# Substitutions in a minibinder against a bacterial abortive phage infection protein

The target was an abortive phage infection protein from bacteria.

Target sequence: MKHIDKIQEVLEQNNGVITASQVTAANIPRHYLKKMMDMKLLVKLDRGIYSKPEIWEDEMYILQYKYSRGIFSHETALYIHGLTDRTPLKYVMTFPYGYHVKSLKQENVIIRKSVQDLYELGLTTGISPCGNPIRLYDVERTLCDIVKGNNTCDIQIVNQAMKQYAKMPGKNIPKLFDYAGKIRVKPKILNYMEVLL

Starting binder sequence: GFMEIIRAIQALADSPDPERGAREVVQDIRALRAARDKEQWDHERRQLKKMAKRLGYRQPRAGDILMDVLNQ

Predicted complex (target, then binder):
């Protein structure tokens, strides 16, 4: 079982996940992936992505793996931060403006764009529902994103998020207004905070 | 809520009494269903089914208990 042992080594090094590309790069015949599924040592998560069967199927972790330049944002970031109790129907990921998104026409992702100077503003790490590290925008950036421009975020979701933020012990009001200025949503953020604070 | 149910299911994998724990989670799932519209429930149910299947690799009886309520 020399090839299967190599696949197990990659799985351990990769949080229980392996891709068909990684198998090919290791000079392992790809039919071993099917063989390991038949042996119940692997399950298929997506086209070309496999995991050990006992690893929780973490959609956000898989999406981040597939779209490394994407940052979870808007409704998805609200959910992870606990500012909404509704699981997002589609995941929202933000990419830098001008990034070629041809390979990102995946079924359950809404693509947003950020100008380059704001792309990293508020970038942080959080924990997915299944316990894996994910990249997302922090609370203050997220509140600015959901009120910006022609965003179609449901007003009830926005209102709930603002109310919950006002109650957060770790809220950072100076940071919120700094971000709101940079993203050019300061009047909208002021309207919420004058009522809630 | 949904996040608490996710964490409870994860805890069942190493639980000393996973069948009793699963029956407690069933009540939480029923309460969640009652608190959701159809679209949100269908979305959250899909995620919970994935977790129940993965739980079944470690705790087959607990996994079955959860799948039964999720298929109702």
């Amino acid at each position: 079982m020399k090839h299967i042992d190599k696949i197990q080594e990659v799985l351990e090094q990769n949080n229980g996940v392996i891709t068909a590309s990684q198998v090919t790069a290791a000079n392992i015949p790809r039919h071993y992936l099917k063989k390991m599924m038949d042996m119940k040592l692997l399950v298929k998560l997506d086209r070309g992505i496999y995991s050990k069967p006992e690893i929780w199927e973490d959609e956000m972790y898989i999406l981040q793996y597939k779209y490394s330049r994407g940052i979870f944002s808007h409704e998805t970031a609200l959910y992870i931060h606990g500012l909404t109790d509704r699981t997002p129907l589609k995941y929202v990921m933000t990419f830098p403006y001008g990034y070629h998104v041809k390979s990102l026409k995946q079924e359950n992702v809404i693509i947003r764009k950020s100008v380059q100077d704001l792309y990293e503003l508020g970038l942080t790490t959080g924990i997915s529902p299944c316990g894996n590290p994910i990249r997302l925008y922090d609370v203050e950036r997220t509140l600015c994103d959901i009120v910006k421009g022609n965003n179609t975020c449901d007003i009830q979701i926005v209102n709930q998020a603002m109310k919950q933020y006002a109650k957060m012990p770790g809220k950072n009001i100076p940071k919120l207004f700094d971000y709101a200025g940079k993203i050019r949503v300061k009047p909208k953020i002021l309207n919420y905070m004058e009522v809630l604070l | 809520g949904f996040m608490e149910i996710i964490r409870a299911i994860q805890a069942l994998a190493d639980s000393p009494d996973p069948e009793r724990g699963a029956r407690e989670v069933v009540q939480d799932i029923r309460a969640l269903r009652a608190a959701r519209d159809k679209e949100q429930w269908d979305h959250e149910r899909r995620q919970l089914k994935k977790m129940a299947k993965r739980l079944g690799y470690r705790q087959p009886r607990a996994g079955d208990i959860l799948m039964d309520v999720l298929n109702q």

All structures and binding changes described here were predicted by computation, and none was measured.

## Arg54→Leu

The Arg54→Leu candidate was predicted to bind more loosely than the parent sequence (the best design so far, here the starting binder). In helix 3 of the binder, Arg54 had hydrogen-bonded to target Ser51 and the backbone of Lys52 and Ile55, while lying against Ile55, Trp56 and Glu57. The leucine variant could not be placed on the target reliably, so its contacts were uncertain. A leucine side chain cannot donate hydrogen bonds, which may explain the loss. Arg54 was retained.

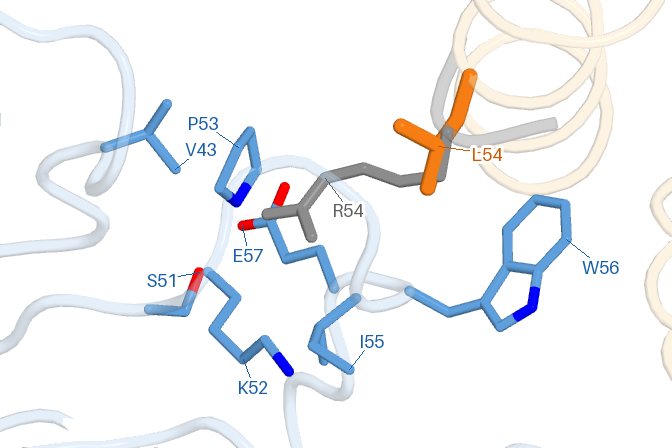
Arg54→Leu, with the old side chain in gray, the new one in orange, and target residues including Ser51, Lys52, Ile55, Trp56 and Glu57 in blue. Each close-up shows one of several predicted models, with close polar atoms joined by dashes; the text follows the consensus of the predictions, so the two can differ.

## Lys50→Arg

When Lys50→Arg was evaluated, the candidate was predicted to bind about as strongly as the parent sequence. Lys50, in helix 3, had rested against target Glu57 and formed salt bridges with Glu57 and Glu59. Arginine kept the packing and the Glu59 bridge but not the Glu57 bridge, and binder Arg58 lost its packing against target Glu54. Conserving the positive charge beside these acidic residues probably limited the effect. The substitution was not adopted.

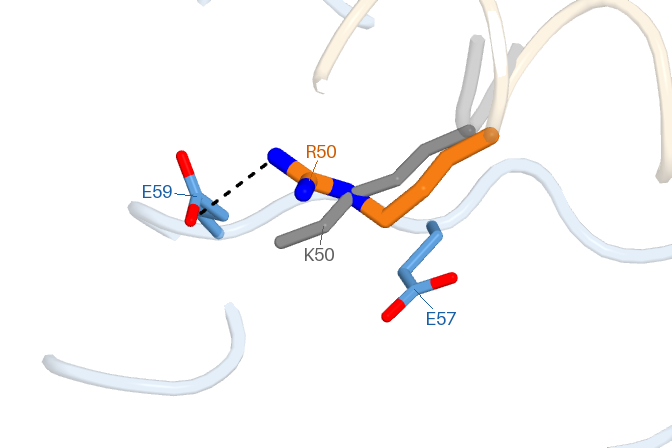
Lys50→Arg beside target Glu57 and Glu59.

## Arg46→Phe

In terms of predicted binding, Arg46→Phe was neither a gain nor a loss. It removed a salt bridge between helix 3 and target Glu59, and the phenylalanine found no lasting contact. Packing of binder Arg54 against target Glu57, and of binder Arg58 against target Glu54, also disappeared. The Arg46 bridge thus appeared to contribute little, and the parent sequence stayed as it was.

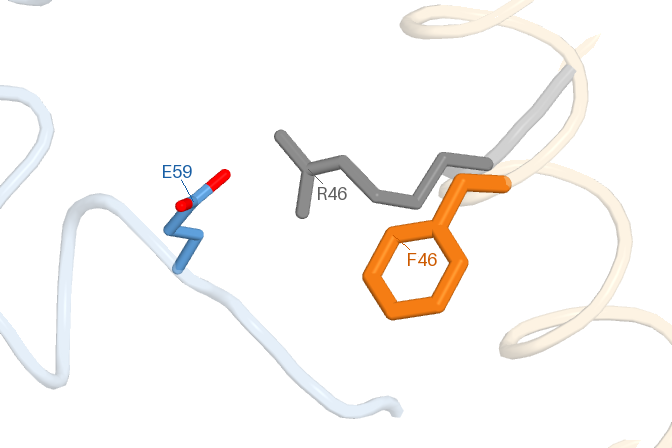
Arg46→Phe shown with target Glu59.

## Arg36→Asn

The Arg36→Asn candidate was computed to be on par with the parent sequence. From a binder loop, Arg36 had hydrogen-bonded to the backbone of target Asp85 but also sat near the positively charged target Arg86. Asparagine made no persistent contact, and binder His43 and Arg54 lost packing against target Thr87 and Glu57, respectively. Relief of charge repulsion may have offset these losses. Arg36 was kept.

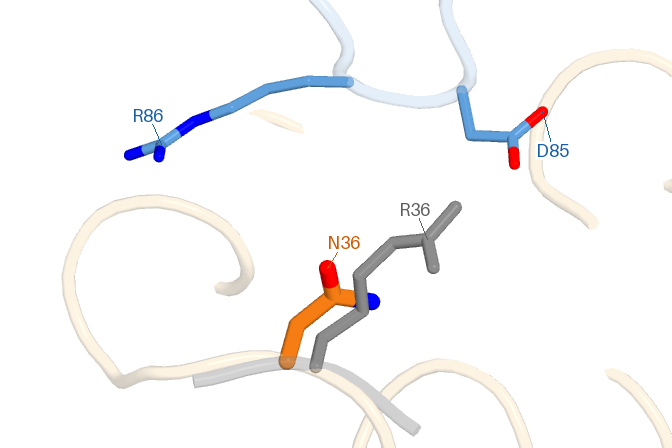
Arg36→Asn shown with target Asp85 and Arg86.

## Gln10→Met

On evaluation, Gln10→Met gave stronger predicted binding than the parent sequence. Gln10, in helix 1, had lain against target Trp56. Methionine preserved that contact and also reached target Cys130, although binder Arg58 no longer packed against target Glu54. A flexible, nonpolar side chain probably suited the tryptophan ring and the cysteine better than a polar amide did. This candidate became the parent sequence.

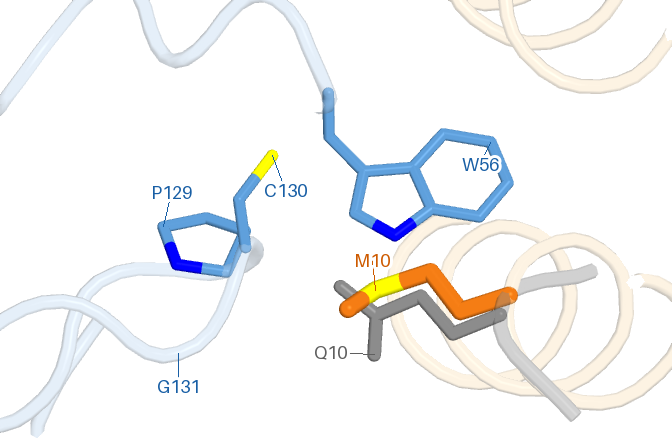
Gln10→Met with target Trp56, Pro129, Cys130 and Gly131.

## Glu39→Arg

For modelled binding, Glu39→Arg was neither an advance nor a setback. Both residues leaned against target Leu89 from helix 3, and neither formed a salt bridge with the target. Tolerance of the charge reversal suggested that this contact relied on the hydrocarbon portion of the side chain, which both residues supply. The substitution was not carried forward.

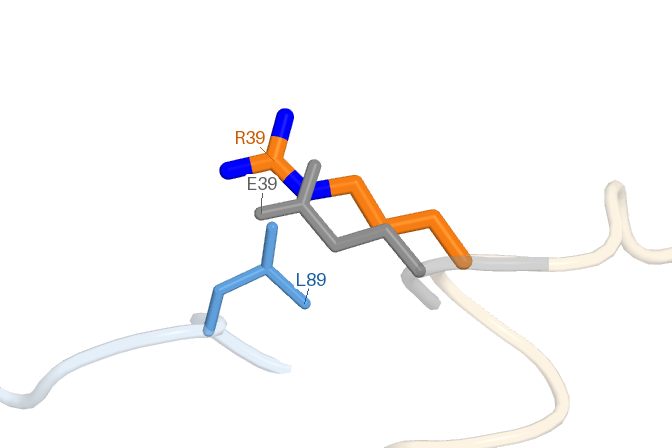
Glu39→Arg next to target Leu89.

## Arg54→Phe

The Arg54→Phe candidate was predicted to be a far looser binder than the parent sequence. Phenylalanine still lay against target Ile55 and Trp56. However, it gave up arginine's hydrogen bonds to target Ser51 and the Lys52 and Ile55 backbone, its salt bridge with Glu57 and its packing against Pro53. Binder Ala13 and Tyr57 also lost contact with target Trp56 and Pro53, respectively, while binder Gln40 gained packing against target Thr87.

Together with the leucine result, this suggested that hydrophobic bulk could not replace the polar network of the arginine. Arg54 was again retained.

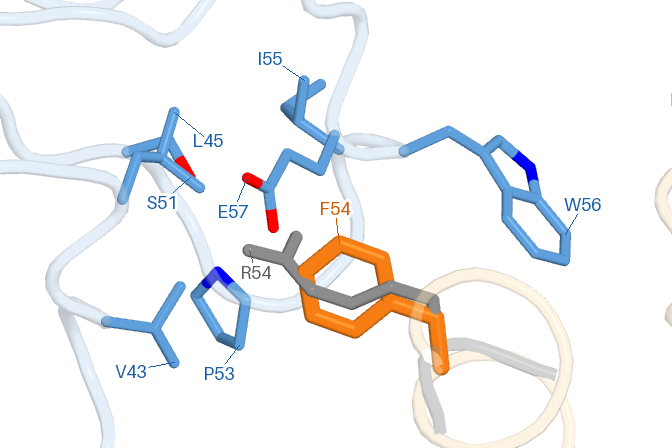
Arg54→Phe with target residues including Ser51, Pro53, Ile55, Trp56 and Glu57.

## Phe2→Ala

Evaluation of Phe2→Ala yielded a candidate expected to bind more strongly than the parent sequence. Phe2, at the start of helix 1, had rested on target Thr87, whereas alanine only grazed target Tyr79, Asp85 and Thr87. The gains appeared in helix 3, where binder His43 now packed against target Pro88 and binder Glu44 hydrogen-bonded to the target Thr87 backbone. Removing the bulky ring may have let that helix settle more closely on the target loop. Ala2 joined Met10 in the parent sequence.

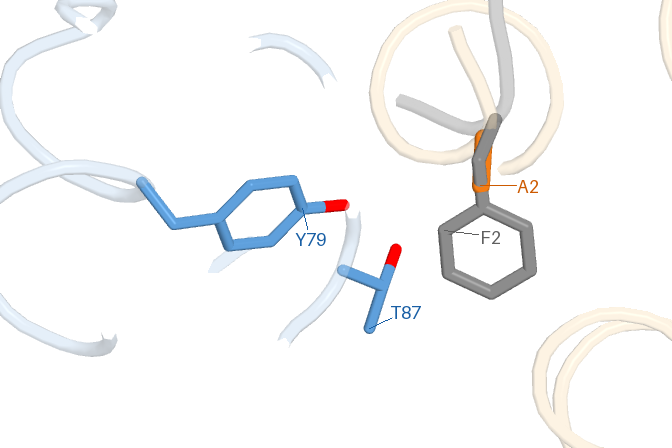
Phe2→Ala near target Tyr79 and Thr87.

## His43→Arg

In terms of predicted binding, His43→Arg was an improvement over the parent sequence. His43, in helix 3, had contacted target Thr87, Pro88 and Leu89 and hydrogen-bonded to the Pro88 backbone. Arginine kept that bond and the packing against Thr87 and Leu89. It added a salt bridge with target Glu59 and hydrogen bonds to target Tyr91 and the Leu89 backbone, and binder Gln47 gained packing against Glu59.

The longer, positively charged side chain, with its several hydrogen-bond donors, apparently reached partners that histidine could not. Arg43 was carried forward with Ala2 and Met10.

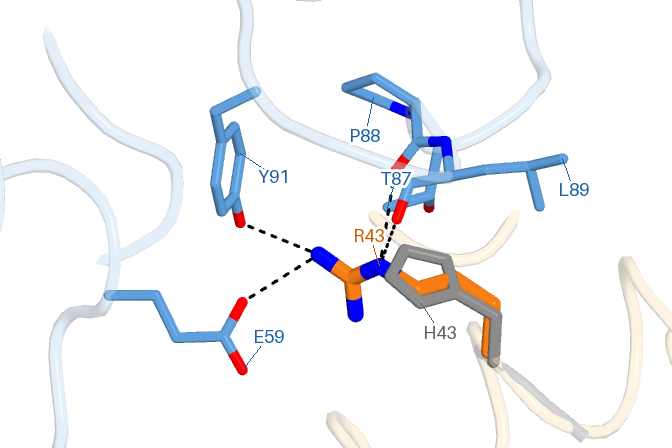
His43→Arg among target Glu59, Thr87, Pro88, Leu89 and Tyr91.

## Met3→Leu

The Met3→Leu candidate was modelled as roughly level with the parent sequence. Met3, in helix 1, had covered target Tyr79, Ile80 and Pro129. The shorter leucine retained Tyr79 and Pro129 but not Ile80, and binder Arg54 lost a hydrogen bond to the target Pro53 backbone. Nonpolar contact with the tyrosine and proline rings seemed sufficient here. With nothing gained, Met3 stayed.

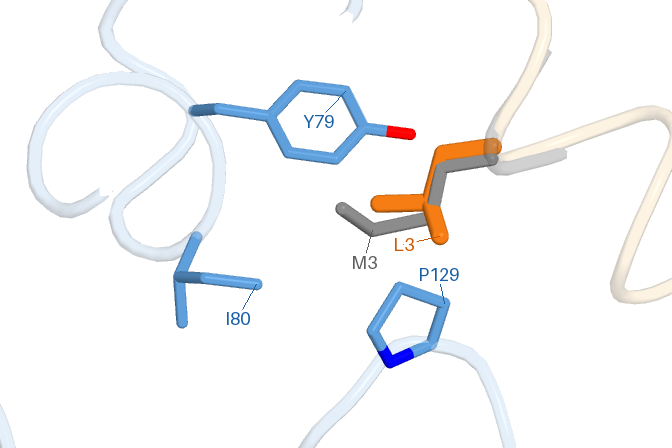
Met3→Leu with target Tyr79, Ile80 and Pro129.

## Ala52→Val

When evaluated, Ala52→Val was predicted to bind about as well as the parent sequence. Neither residue made a sustained contact with the target from this position in helix 3, so the added nonpolar bulk presumably had no target surface to bury. The substitution was not adopted.

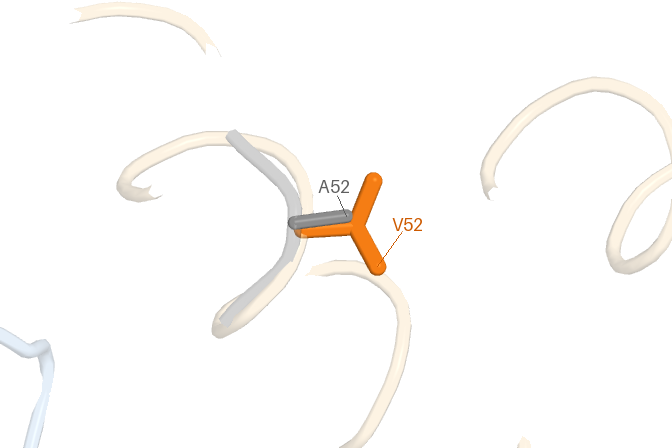
Ala52→Val, with no target residue close enough to be drawn.

## Arg36→Thr

For computed binding, Arg36→Thr was a step backward from the parent sequence. At this stage, binder Arg36 formed both a salt bridge with target Asp85 and a hydrogen bond to its backbone, and threonine replaced neither. Binder Met3 also lost its packing against target Ile80, and binder Arg43 and Glu44 lost hydrogen bonds to the target backbone at Leu89 and Thr87, respectively.

Asparagine had been tolerated here, but in an earlier parent sequence that lacked the Asp85 salt bridge. Arginine may have become more valuable since then, or the β-branched threonine may have disturbed the binder loop; the two candidates could not separate these explanations. Arg36 was kept.

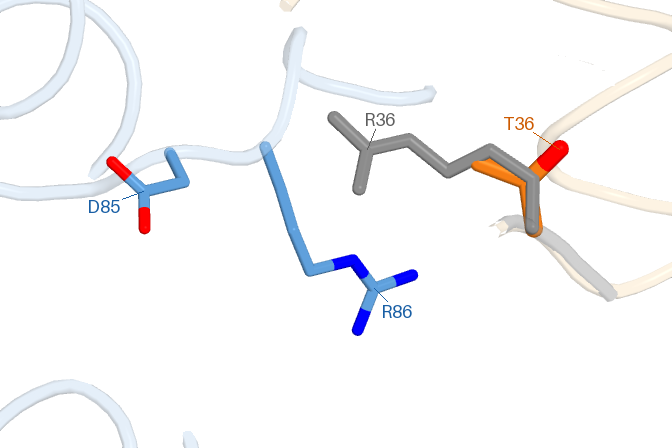
Arg36→Thr shown with target Asp85 and Arg86.

## Arg58→Pro

The Arg58→Pro candidate was expected to bind far more loosely than the parent sequence. Arg58, in helix 3, had only brushed target Glu54, and proline made no stable contact, so the local change hardly accounted for the result. Farther away, binder Arg54 lost its hydrogen bond to target Ser51, and binder Ala13 and Gln47 lost packing against target Trp56 and Glu59, respectively. Proline lacks a backbone amide hydrogen and restricts the chain, so it probably distorted the helix and displaced these residues. The substitution was discarded.

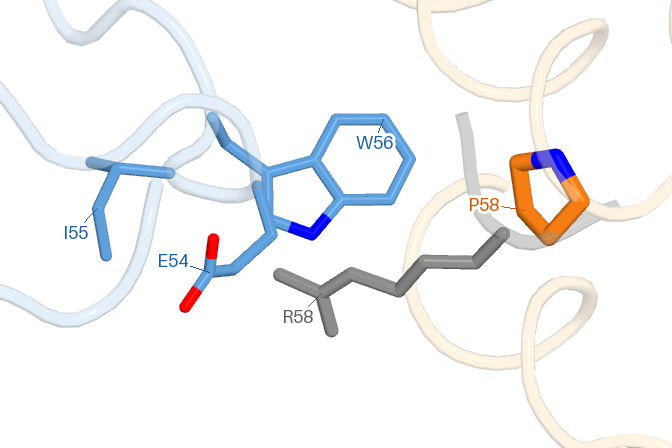
Arg58→Pro with target Glu54, Ile55 and Trp56.

## Gly1→Arg

Evaluation of Gly1→Arg gave a predicted binding strength similar to that of the parent sequence. At the binder's N-terminus, both residues made only marginal contact with target Asp85, and arginine formed no salt bridge despite its complementary charge. Binder Ile9 lost its packing against target Trp56. The chain end may have been too mobile to hold an ion pair, and Gly1 remained.

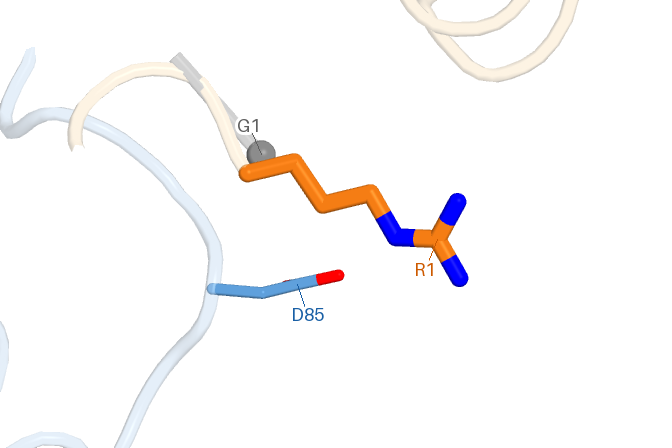
Gly1→Arg near target Asp85.

## Met3→Phe

In terms of modelled binding, Met3→Phe brought neither gain nor loss. Like leucine, phenylalanine lay against target Tyr79 and Pro129 but missed Ile80, and a hydrogen bond appeared between its backbone and Tyr79. The similar outcomes for methionine, leucine and phenylalanine suggested that this patch accepted nonpolar side chains of varied shape. Met3 was retained.

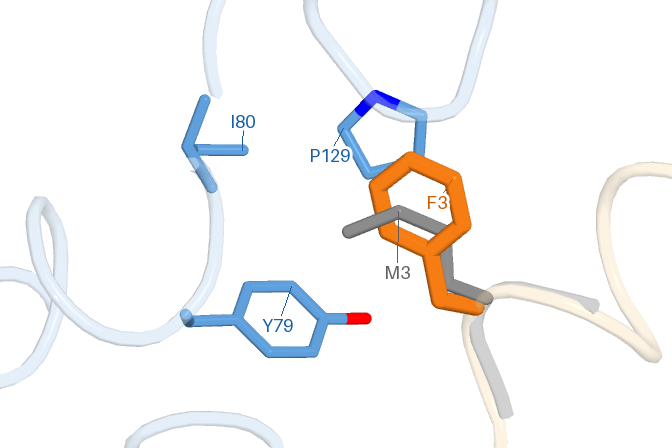
Met3→Phe with target Tyr79, Ile80 and Pro129.

## Phe2→Ala, Gln10→Met and His43→Arg combined

The best design carried Phe2→Ala, Gln10→Met and His43→Arg. It was predicted to bind far more strongly than the starting binder, and its interface was modelled with confidence.

Final binder sequence: GAMEIIRAIMALADSPDPERGAREVVQDIRALRAARDKEQWDRERRQLKKMAKRLGYRQPRAGDILMDVLNQ

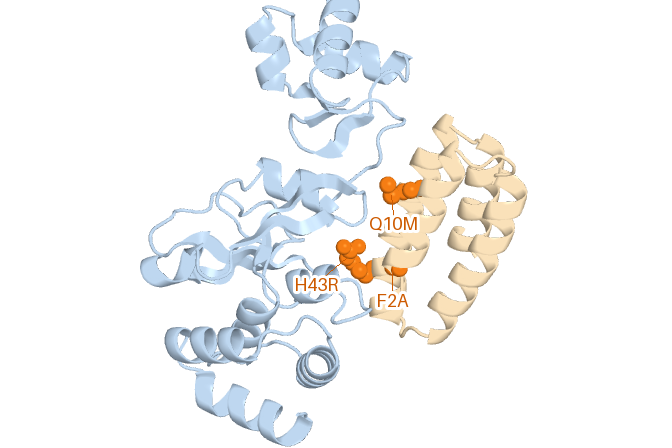
The final complex, with the target in pale blue, the binder in pale orange, and the side chains introduced by Phe2→Ala, Gln10→Met and His43→Arg as orange spheres.

The predictions favored a binder that paired nonpolar packing with arginine-centered polar networks. Binder Ile9, Met10, Ala13, Met51 and Leu55 gathered around target Trp56, with both methionines also reaching Cys130. Binder Met3 and Ile6 lay against target Pro129, and position 3 accepted each nonpolar side chain tried. Position 2 did better with a small residue than with an aromatic ring.

Arginine was favored at binder position 54, facing target Ser51 through Glu57, and at position 43, linking target Glu59 and Tyr91 with the Thr87–Leu89 loop. At both sites it combined a salt bridge with hydrogen bonds to the target backbone. Binder Gln40 and Glu44 also hydrogen-bonded to target Thr87, though neither was varied. Binder Arg36 was worth keeping once it paired with target Asp85, and either lysine or arginine served at position 50.

The substitutions tried at binder positions 1, 39, 46 and 52 offered no predicted benefit. The predictions argued against hydrophobic replacements for Arg54, threonine at position 36, and proline at position 58 in helix 3, even though that position scarcely met the target.